The target is a helix-turn-helix transcriptional regulator from Alphaproteobacteria, or possibly one domain of it. The binder is a nanobody.

Target sequence: MELTQELCKAARGLKQWSVKELAEASGLSVDTLRSFESGRTKRLSVGNQNAAVTAFEAAGIEFIPENGGGAGVRFSERGVDGQ

Starting nanobody: EVQLLESGGGLVQAGDSLRLSCAASGRTFRLNGMGWFRQAPGKEREFVAAIRLYKGRTYYADSVKGRFTISRDNAKNTVYLQMNSLKPEDTAIYYCAAMLLAIRDGEIVKVYPKYWGQGTQVTVSS

Backbone model:
């Protein structure tokens, strides 16, 4: 599954993270993430994609690959943090 | 706005055990970790242990591995540090923190504390 700019923005939205907070959680630079989400860089490298996805998954986000429907993102756990 | 309240510190003898508690209030959904730091007099605050808020994995500083255990009670939003086989060098103020953990290949590569408790003194005499 490829991490698109749209999926990245959506995942940040679910966590209410700034780009800086994603940078902190993933170890990626703010500039790398801004360039990706703005569209100046069309793709993250495989290593950078893995870092971002791992950061989101460690924060309770799950990416859903295309499987009869389009790719998506959701919270990975039911109710543990309490809303 | 996360508030952290530590308890359980005190004066003990070498070889004794203590259990620290940290009750969190407020919303932690923006964070991925909670844990403990400590600061001995004249030294910088150092990482002790952390637990991931999702999937519960634990992480320890080398100096405390095998002696300290971090755990979490999700129902009470409380994190515990069980400290066994205490040594004089464990003497410090222990701070609870809520944080972002940068984790790569199953290891913490950096921590970003966002909220701190007030600290609780642990003193271990010989």

The site spans two stretches of the target, Leu14 to Gly27 and Thr54 to Gly60, both largely helical, along with residues from Phe75 to Asp81. Numbering runs sequentially along each chain, without an antibody scheme. All structures here come from a model, and all binding effects are predictions from scoring those structures, not measurements.

Each mutant is built on the best design so far, called the reference, and compared with it. Mutated residues always belong to the nanobody.

## Positions 29, 30 and 102

With threonine in place of Phe29, tyrosine in place of Arg30 and valine in place of Ala102, computed binding goes down. The model cannot place this mutant reliably. In the reference, CDR1's Phe29 rests against the target's Lys15 and Gln16, while Arg30 forms a salt bridge with Glu21. Ala102, in CDR3, only grazes the target, so the CDR1 mutations are likelier culprits, though none is isolated.

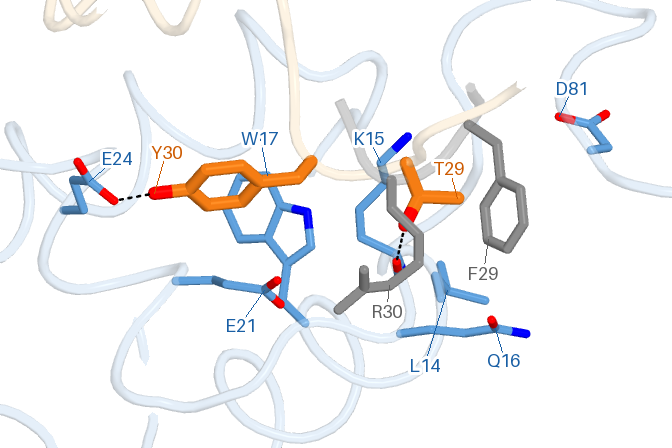
Thr29 and Tyr30 near the target's Lys15, Gln16 and Glu21, with old side chains gray, new ones orange and target residues blue. Dashes in these pictures mark polar contacts in a single prediction; the text goes by what most predictions agree on, which may be fewer bonds.

## Positions 30, 101 and 112

Glutamate in place of Arg30, methionine in place of Leu101 and phenylalanine in place of Tyr112 make a poorer predicted binder, again without a trustworthy pose. The two CDR3 mutations are conservative. Glutamate, however, brings a negative charge to where arginine paired with the target's Glu21, so repulsion is a plausible cause.

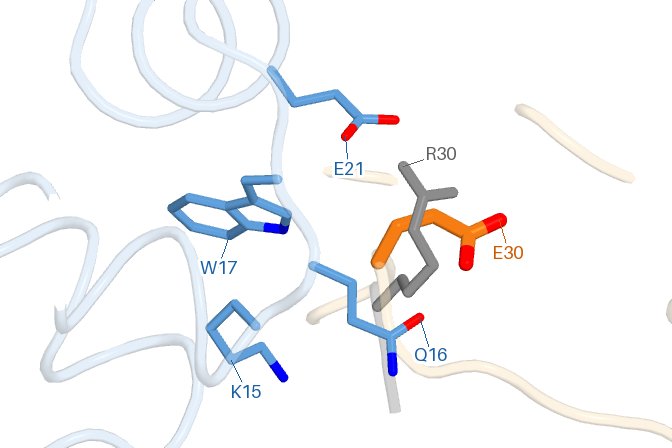
Glutamate in place of Arg30, near the target's Gln16, Trp17 and Glu21.

## Position 103

Threonine in place of Ile103 leaves the score about level, and the reference stays. This CDR3 isoleucine only brushes the target's Ala25 and Thr54, and threonine still brushes Ala25. There seems to be little contact to lose.

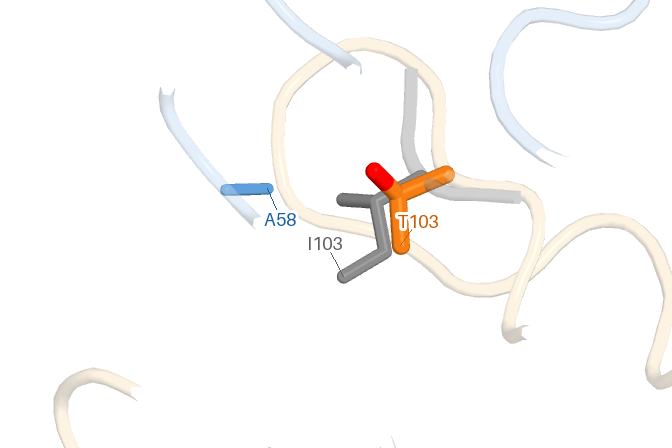
Threonine in place of Ile103, with the target's Ala58.

## Position 100

Isoleucine in place of Leu100 gives a better predicted binder and becomes the reference. Leucine lies against the target's Trp17 and Glu21, whereas isoleucine meets Glu24 and Ala25. The two are equally large and similarly hydrophobic, which suggests that branching nearer the backbone fits this helix better.

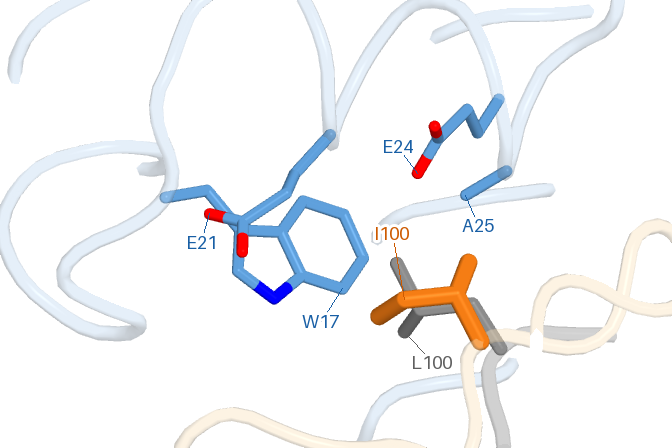
Isoleucine in place of Leu100, beside the target's Trp17, Glu21, Glu24 and Ala25.

## Positions 102 and 112

Leucine in place of Ala102, together with phenylalanine in place of Tyr112, is favored by the calculation, and both are kept. Alanine hardly reaches the target's Glu24 and Ala25, while leucine settles against Ser26 and Gly27 at the helix's end. The ring at 112 contacts Glu24 with or without its hydroxyl. Leucine's reach may explain the gain, but neither mutation is tested alone.

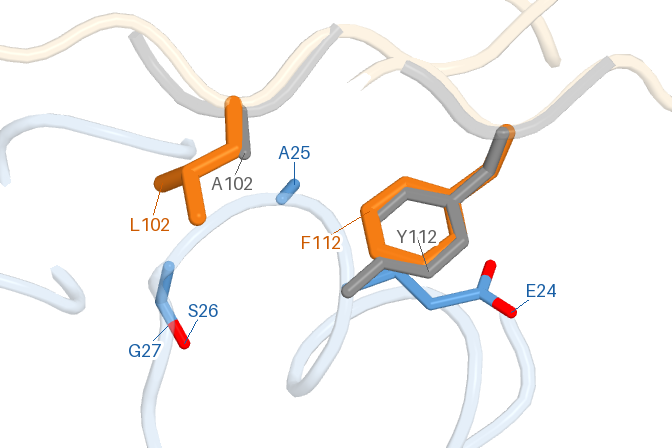
Leu102 and Phe112 with the target's Glu24, Ala25, Ser26 and Gly27.

## Position 54

With serine in place of Tyr54, the mutant is expected to be a weaker binder. This CDR2 tyrosine covers the target's Ala59 and Gly60 and hydrogen-bonds to Lys15. Serine keeps a hydroxyl but makes only glancing contact, apparently lacking the ring's reach and breadth.

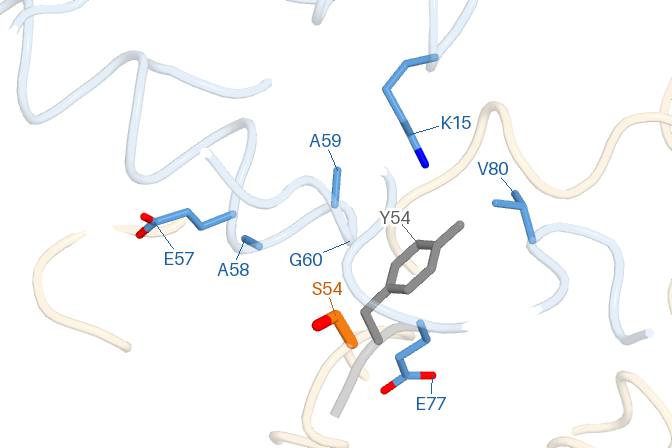
Serine in place of Tyr54, near the target's Lys15, Ala59 and Gly60.

## Positions 52, 55 and 105

Leucine in place of Arg52, asparagine in place of Lys55 and asparagine in place of Asp105 make no real difference to computed binding, and none is kept. The original residues have no consistent target contacts in this reference, and among their replacements only Leu52 grazes the target, at Ala58. Nearby, the nanobody's Tyr54 trades contact with Ala59 for Glu57.

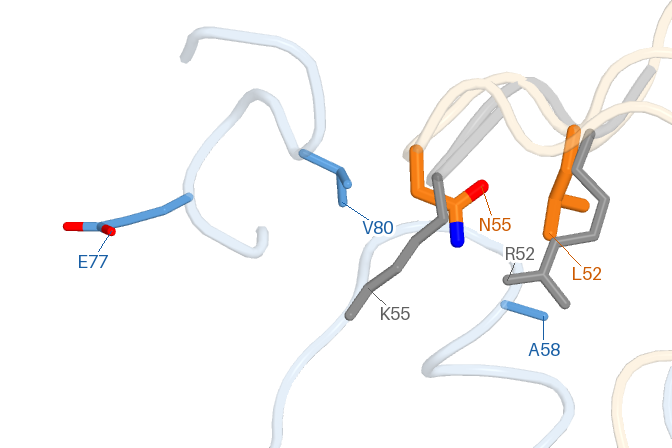
Leu52 and Asn55 with the target's Ala58, Glu77 and Val80.

## Position 52

Leucine in place of Arg52, on its own, scores about the same as the reference and is not adopted. Its faint contact with the target's Ala58 appears too slight to matter here.

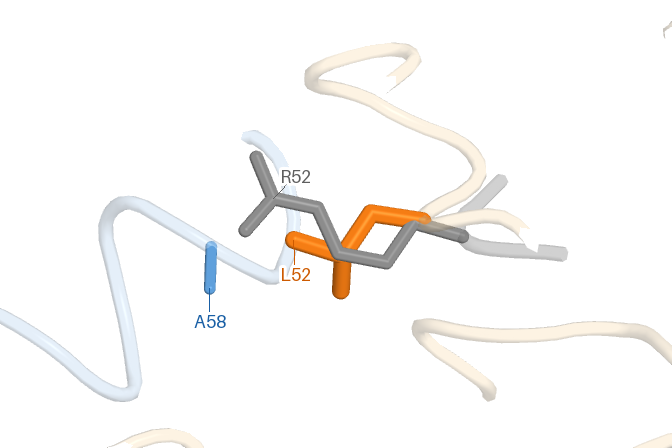
Leucine in place of Arg52, with the target's Ala58.

## Positions 27, 31 and 55

Asparagine in place of Arg27, glutamine in place of Leu31 and asparagine in place of Lys55 yield a mutant that is superior by the score. All three carry forward.

Their own contacts do not explain it. Position 27 loses a hydrogen bond to the target's Gln16, position 31 still skims Lys15, and Asn55 just reaches Gly79 and Val80. Elsewhere, the nanobody's Phe29 gains contact with Leu14 and Phe75, and its Arg52 with Ala58. The loops may be seated better, though no single mutation can take credit.

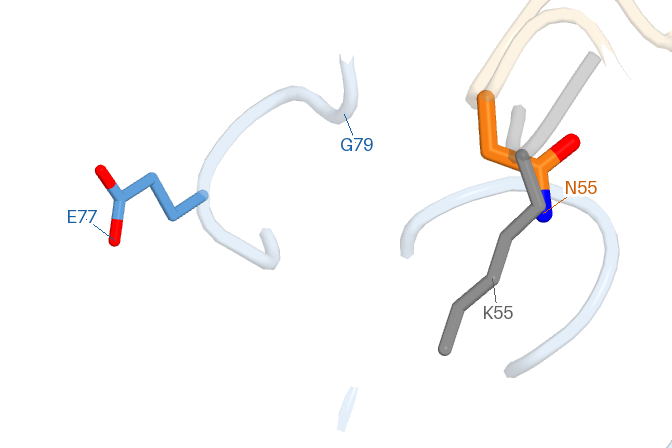
Asparagine in place of Lys55, with the target's Glu77 and Gly79.

## Position 30

Serine in place of Arg30 sends computed binding sharply down, leaving no reliable pose. Besides its salt bridge to the target's Glu21, arginine hydrogen-bonds to the backbone of Gln16 and, through its own backbone, to Trp17. This lone mutation shows how much the prediction depends on that side chain, probably for both its length and its positive charge.

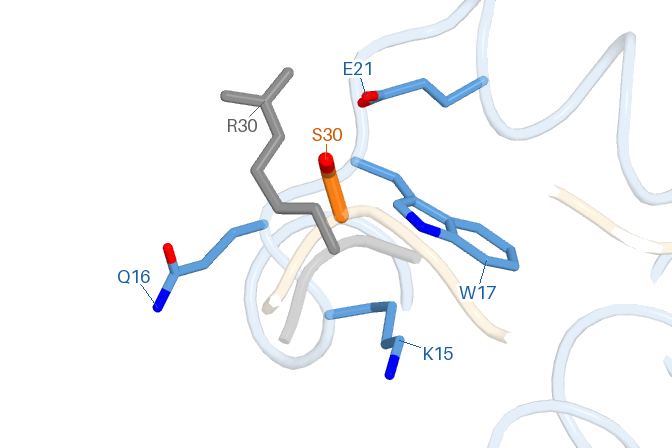
Serine in place of Arg30, laid onto the reference pose near the target's Gln16, Trp17 and Glu21.

## Positions 29 and 100

Tryptophan in place of Phe29 and glycine in place of Ile100 produce a far poorer predicted binder, which the model cannot dock with confidence. Phe29 nestles among the target's Leu14, Lys15, Gln16 and Phe75, where tryptophan may be too bulky. Glycine removes a side chain that here spans Trp17, Glu21, Glu24 and Ala25. Either could be responsible.

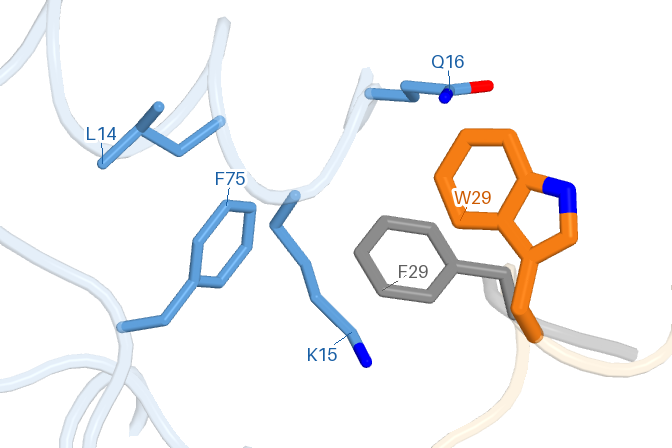
Tryptophan in place of Phe29, laid onto the reference pose among the target's Leu14, Lys15, Gln16 and Phe75.

## Positions 54 and 103

Histidine in place of Tyr54, with glycine in place of Ile103, is strongly disfavored by the calculation. Histidine still covers the target's Ala59 and Gly60 and hydrogen-bonds to Ala58's backbone, but loses tyrosine's contacts with Ser76, Glu77 and Arg78. Elsewhere, amid other shifts, the nanobody's Phe29 leaves Leu14 and its Arg104 loses a hydrogen bond to Ser26. The smaller ring may fit less well, or glycine may loosen CDR3; the effects cannot be separated.

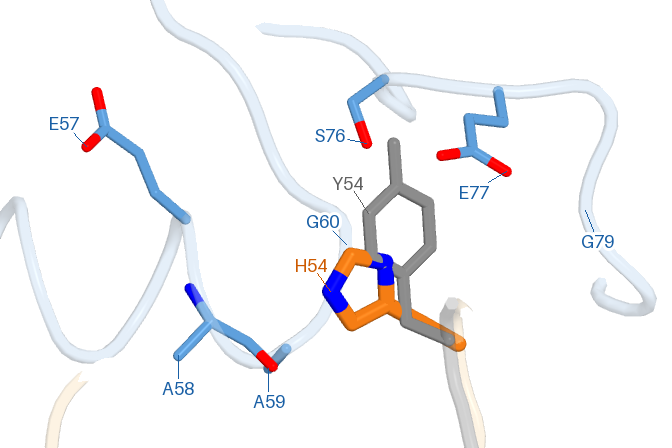
Histidine in place of Tyr54, near the target's Ala58, Ala59, Gly60 and Ser76.

## Position 56

Asparagine in place of Gly56 leaves computed binding essentially unchanged and is not kept. Neither residue makes lasting contact with the target from this spot in CDR2.

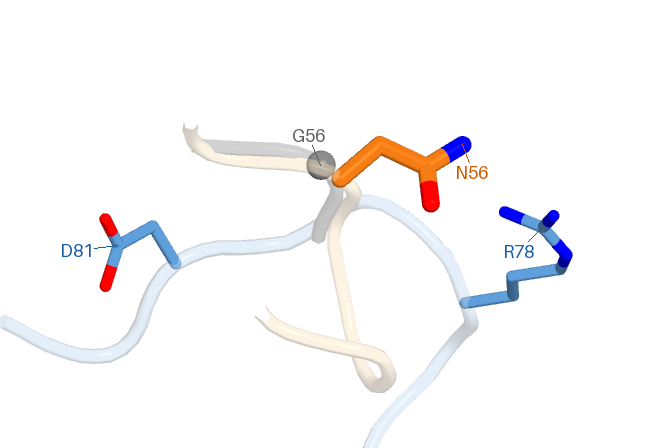
Asparagine in place of Gly56, with the target's Arg78 and Asp81.

## Position 52 on the current reference

With leucine in place of Arg52, computed binding now goes up, and this mutant becomes the reference. Both residues lie against the target's Ala58, whose methyl group should suit a hydrophobic partner. The nanobody's Tyr54 also leaves Ser76, gaining contact with Glu57 and Ala58 and a hydrogen bond to Glu57's backbone.

The same mutation was neutral earlier. Perhaps leucine helps only once the mutations at 27, 31 and 55 have brought this position against the target.

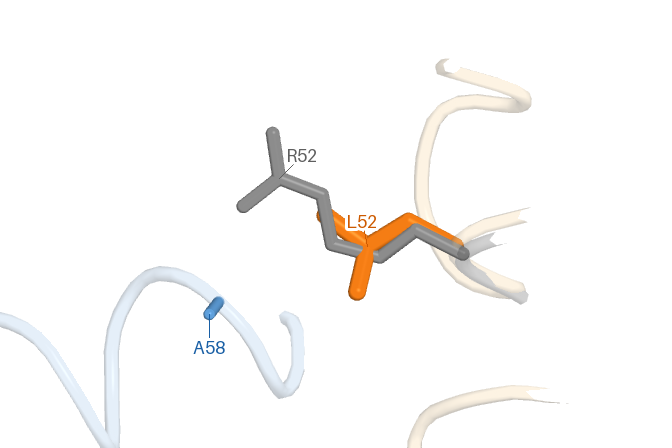
Leucine in place of Arg52, beside the target's Ala58.

## Positions 30, 52 and 54

Glycine in place of Arg30, methionine in place of Leu52 and isoleucine in place of Tyr54 are expected to make a much weaker binder. No dependable pose emerges. Losing arginine's salt bridge to the target's Glu21 could suffice, judging by the serine mutant. Isoleucine also lacks the ring that covers Glu57 through Gly60, and methionine's effect beside Ala58 cannot be read.

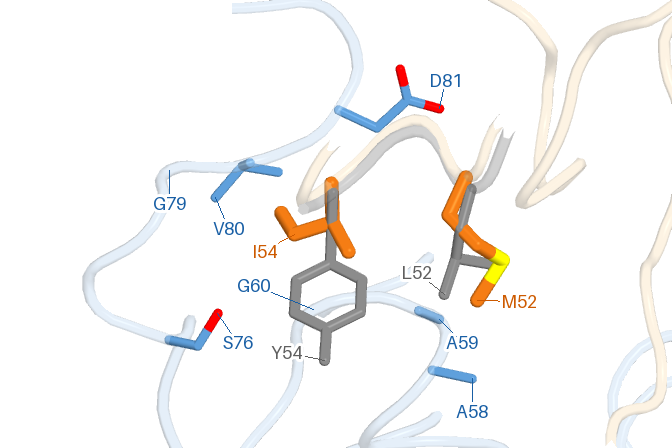
Ile54 and Met52 laid onto the reference pose, near the target's Ala58, Ala59 and Gly60.

## Position 100 with asparagine

Asparagine in place of Ile100 is far inferior by the score. It forms a hydrogen bond to the target's Glu24 but gives up isoleucine's packing against Glu21, Glu24 and Ala25. Despite the acidic neighbors, this patch seems to prefer a hydrophobic residue that can lie along alanine and the glutamates' carbon chains.

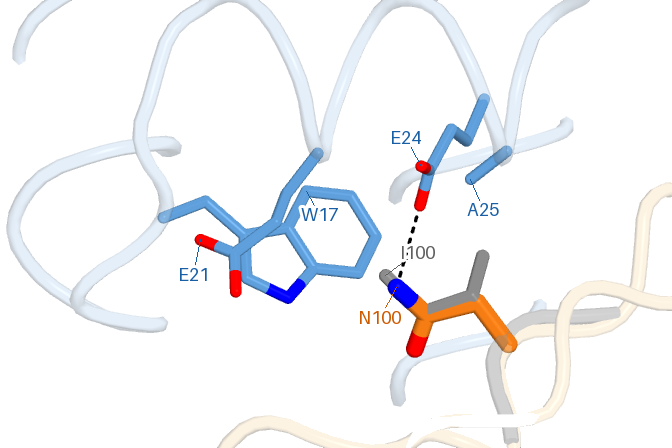
Asparagine in place of Ile100, beside the target's Glu21, Glu24 and Ala25.

## Position 29

Tyrosine in place of Phe29 is about as good a predicted binder, so phenylalanine stays. Tyrosine keeps the packing against the target's Leu14, Lys15 and Gln16 and adds a hydrogen bond to Leu14's backbone, but loses Phe75. The gain and loss may cancel.

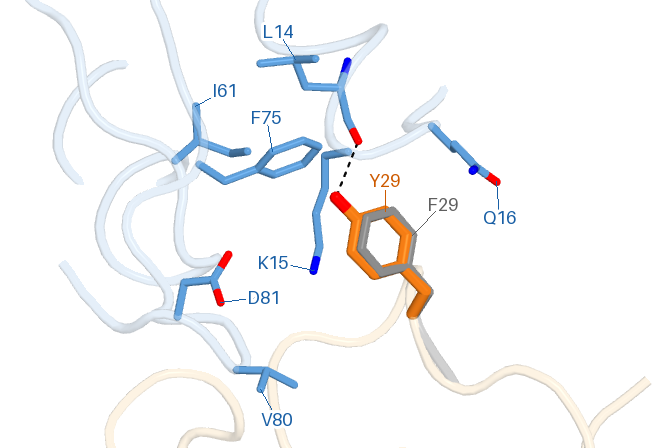
Tyrosine in place of Phe29, near the target's Leu14, Lys15, Gln16 and Phe75.

## What the predictions favor

The best design carries Asn27, Gln31, Leu52, Asn55, Ile100, Leu102 and Phe112. It is a far better predicted binder than the starting nanobody, with a confidently modelled interface.

Its sequence: EVQLLESGGGLVQAGDSLRLSCAASGNTFRQNGMGWFRQAPGKEREFVAAILLYNGRTYYADSVKGRFTISRDNAKNTVYLQMNSLKPEDTAIYYCAAMILLIRDGEIVKVFPKYWGQGTQVTVSS

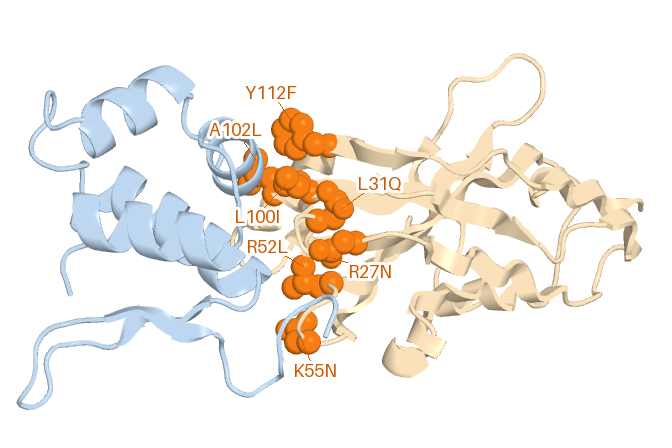
The final complex, with the target pale blue, the nanobody pale orange and side chains that differ from the start as orange spheres.

In CDR1, the predictions favor arginine at 30, bridging to the target's Glu21, and phenylalanine or tyrosine at 29, against Leu14 to Gln16. In CDR2, they favor tyrosine at 54, across the target's Glu57 to Gly60, and, in the right background, leucine at 52 against Ala58.

In CDR3, they favor hydrophobic cover along the target's Glu21 to Gly27: isoleucine at 100 and, as a pair, leucine at 102 and phenylalanine at 112. Modelled salt bridges from the nanobody's Lys114 to Glu24 and its framework Arg72 to Asp81 add to the interface, though neither is tested.

The calculations argue against replacing Arg30, shrinking Tyr54 or putting a polar residue at 100, even one that gains a hydrogen bond. Tryptophan at 29 and glycine at 100 or 103 also warrant caution, although they appear only in combination with other mutations.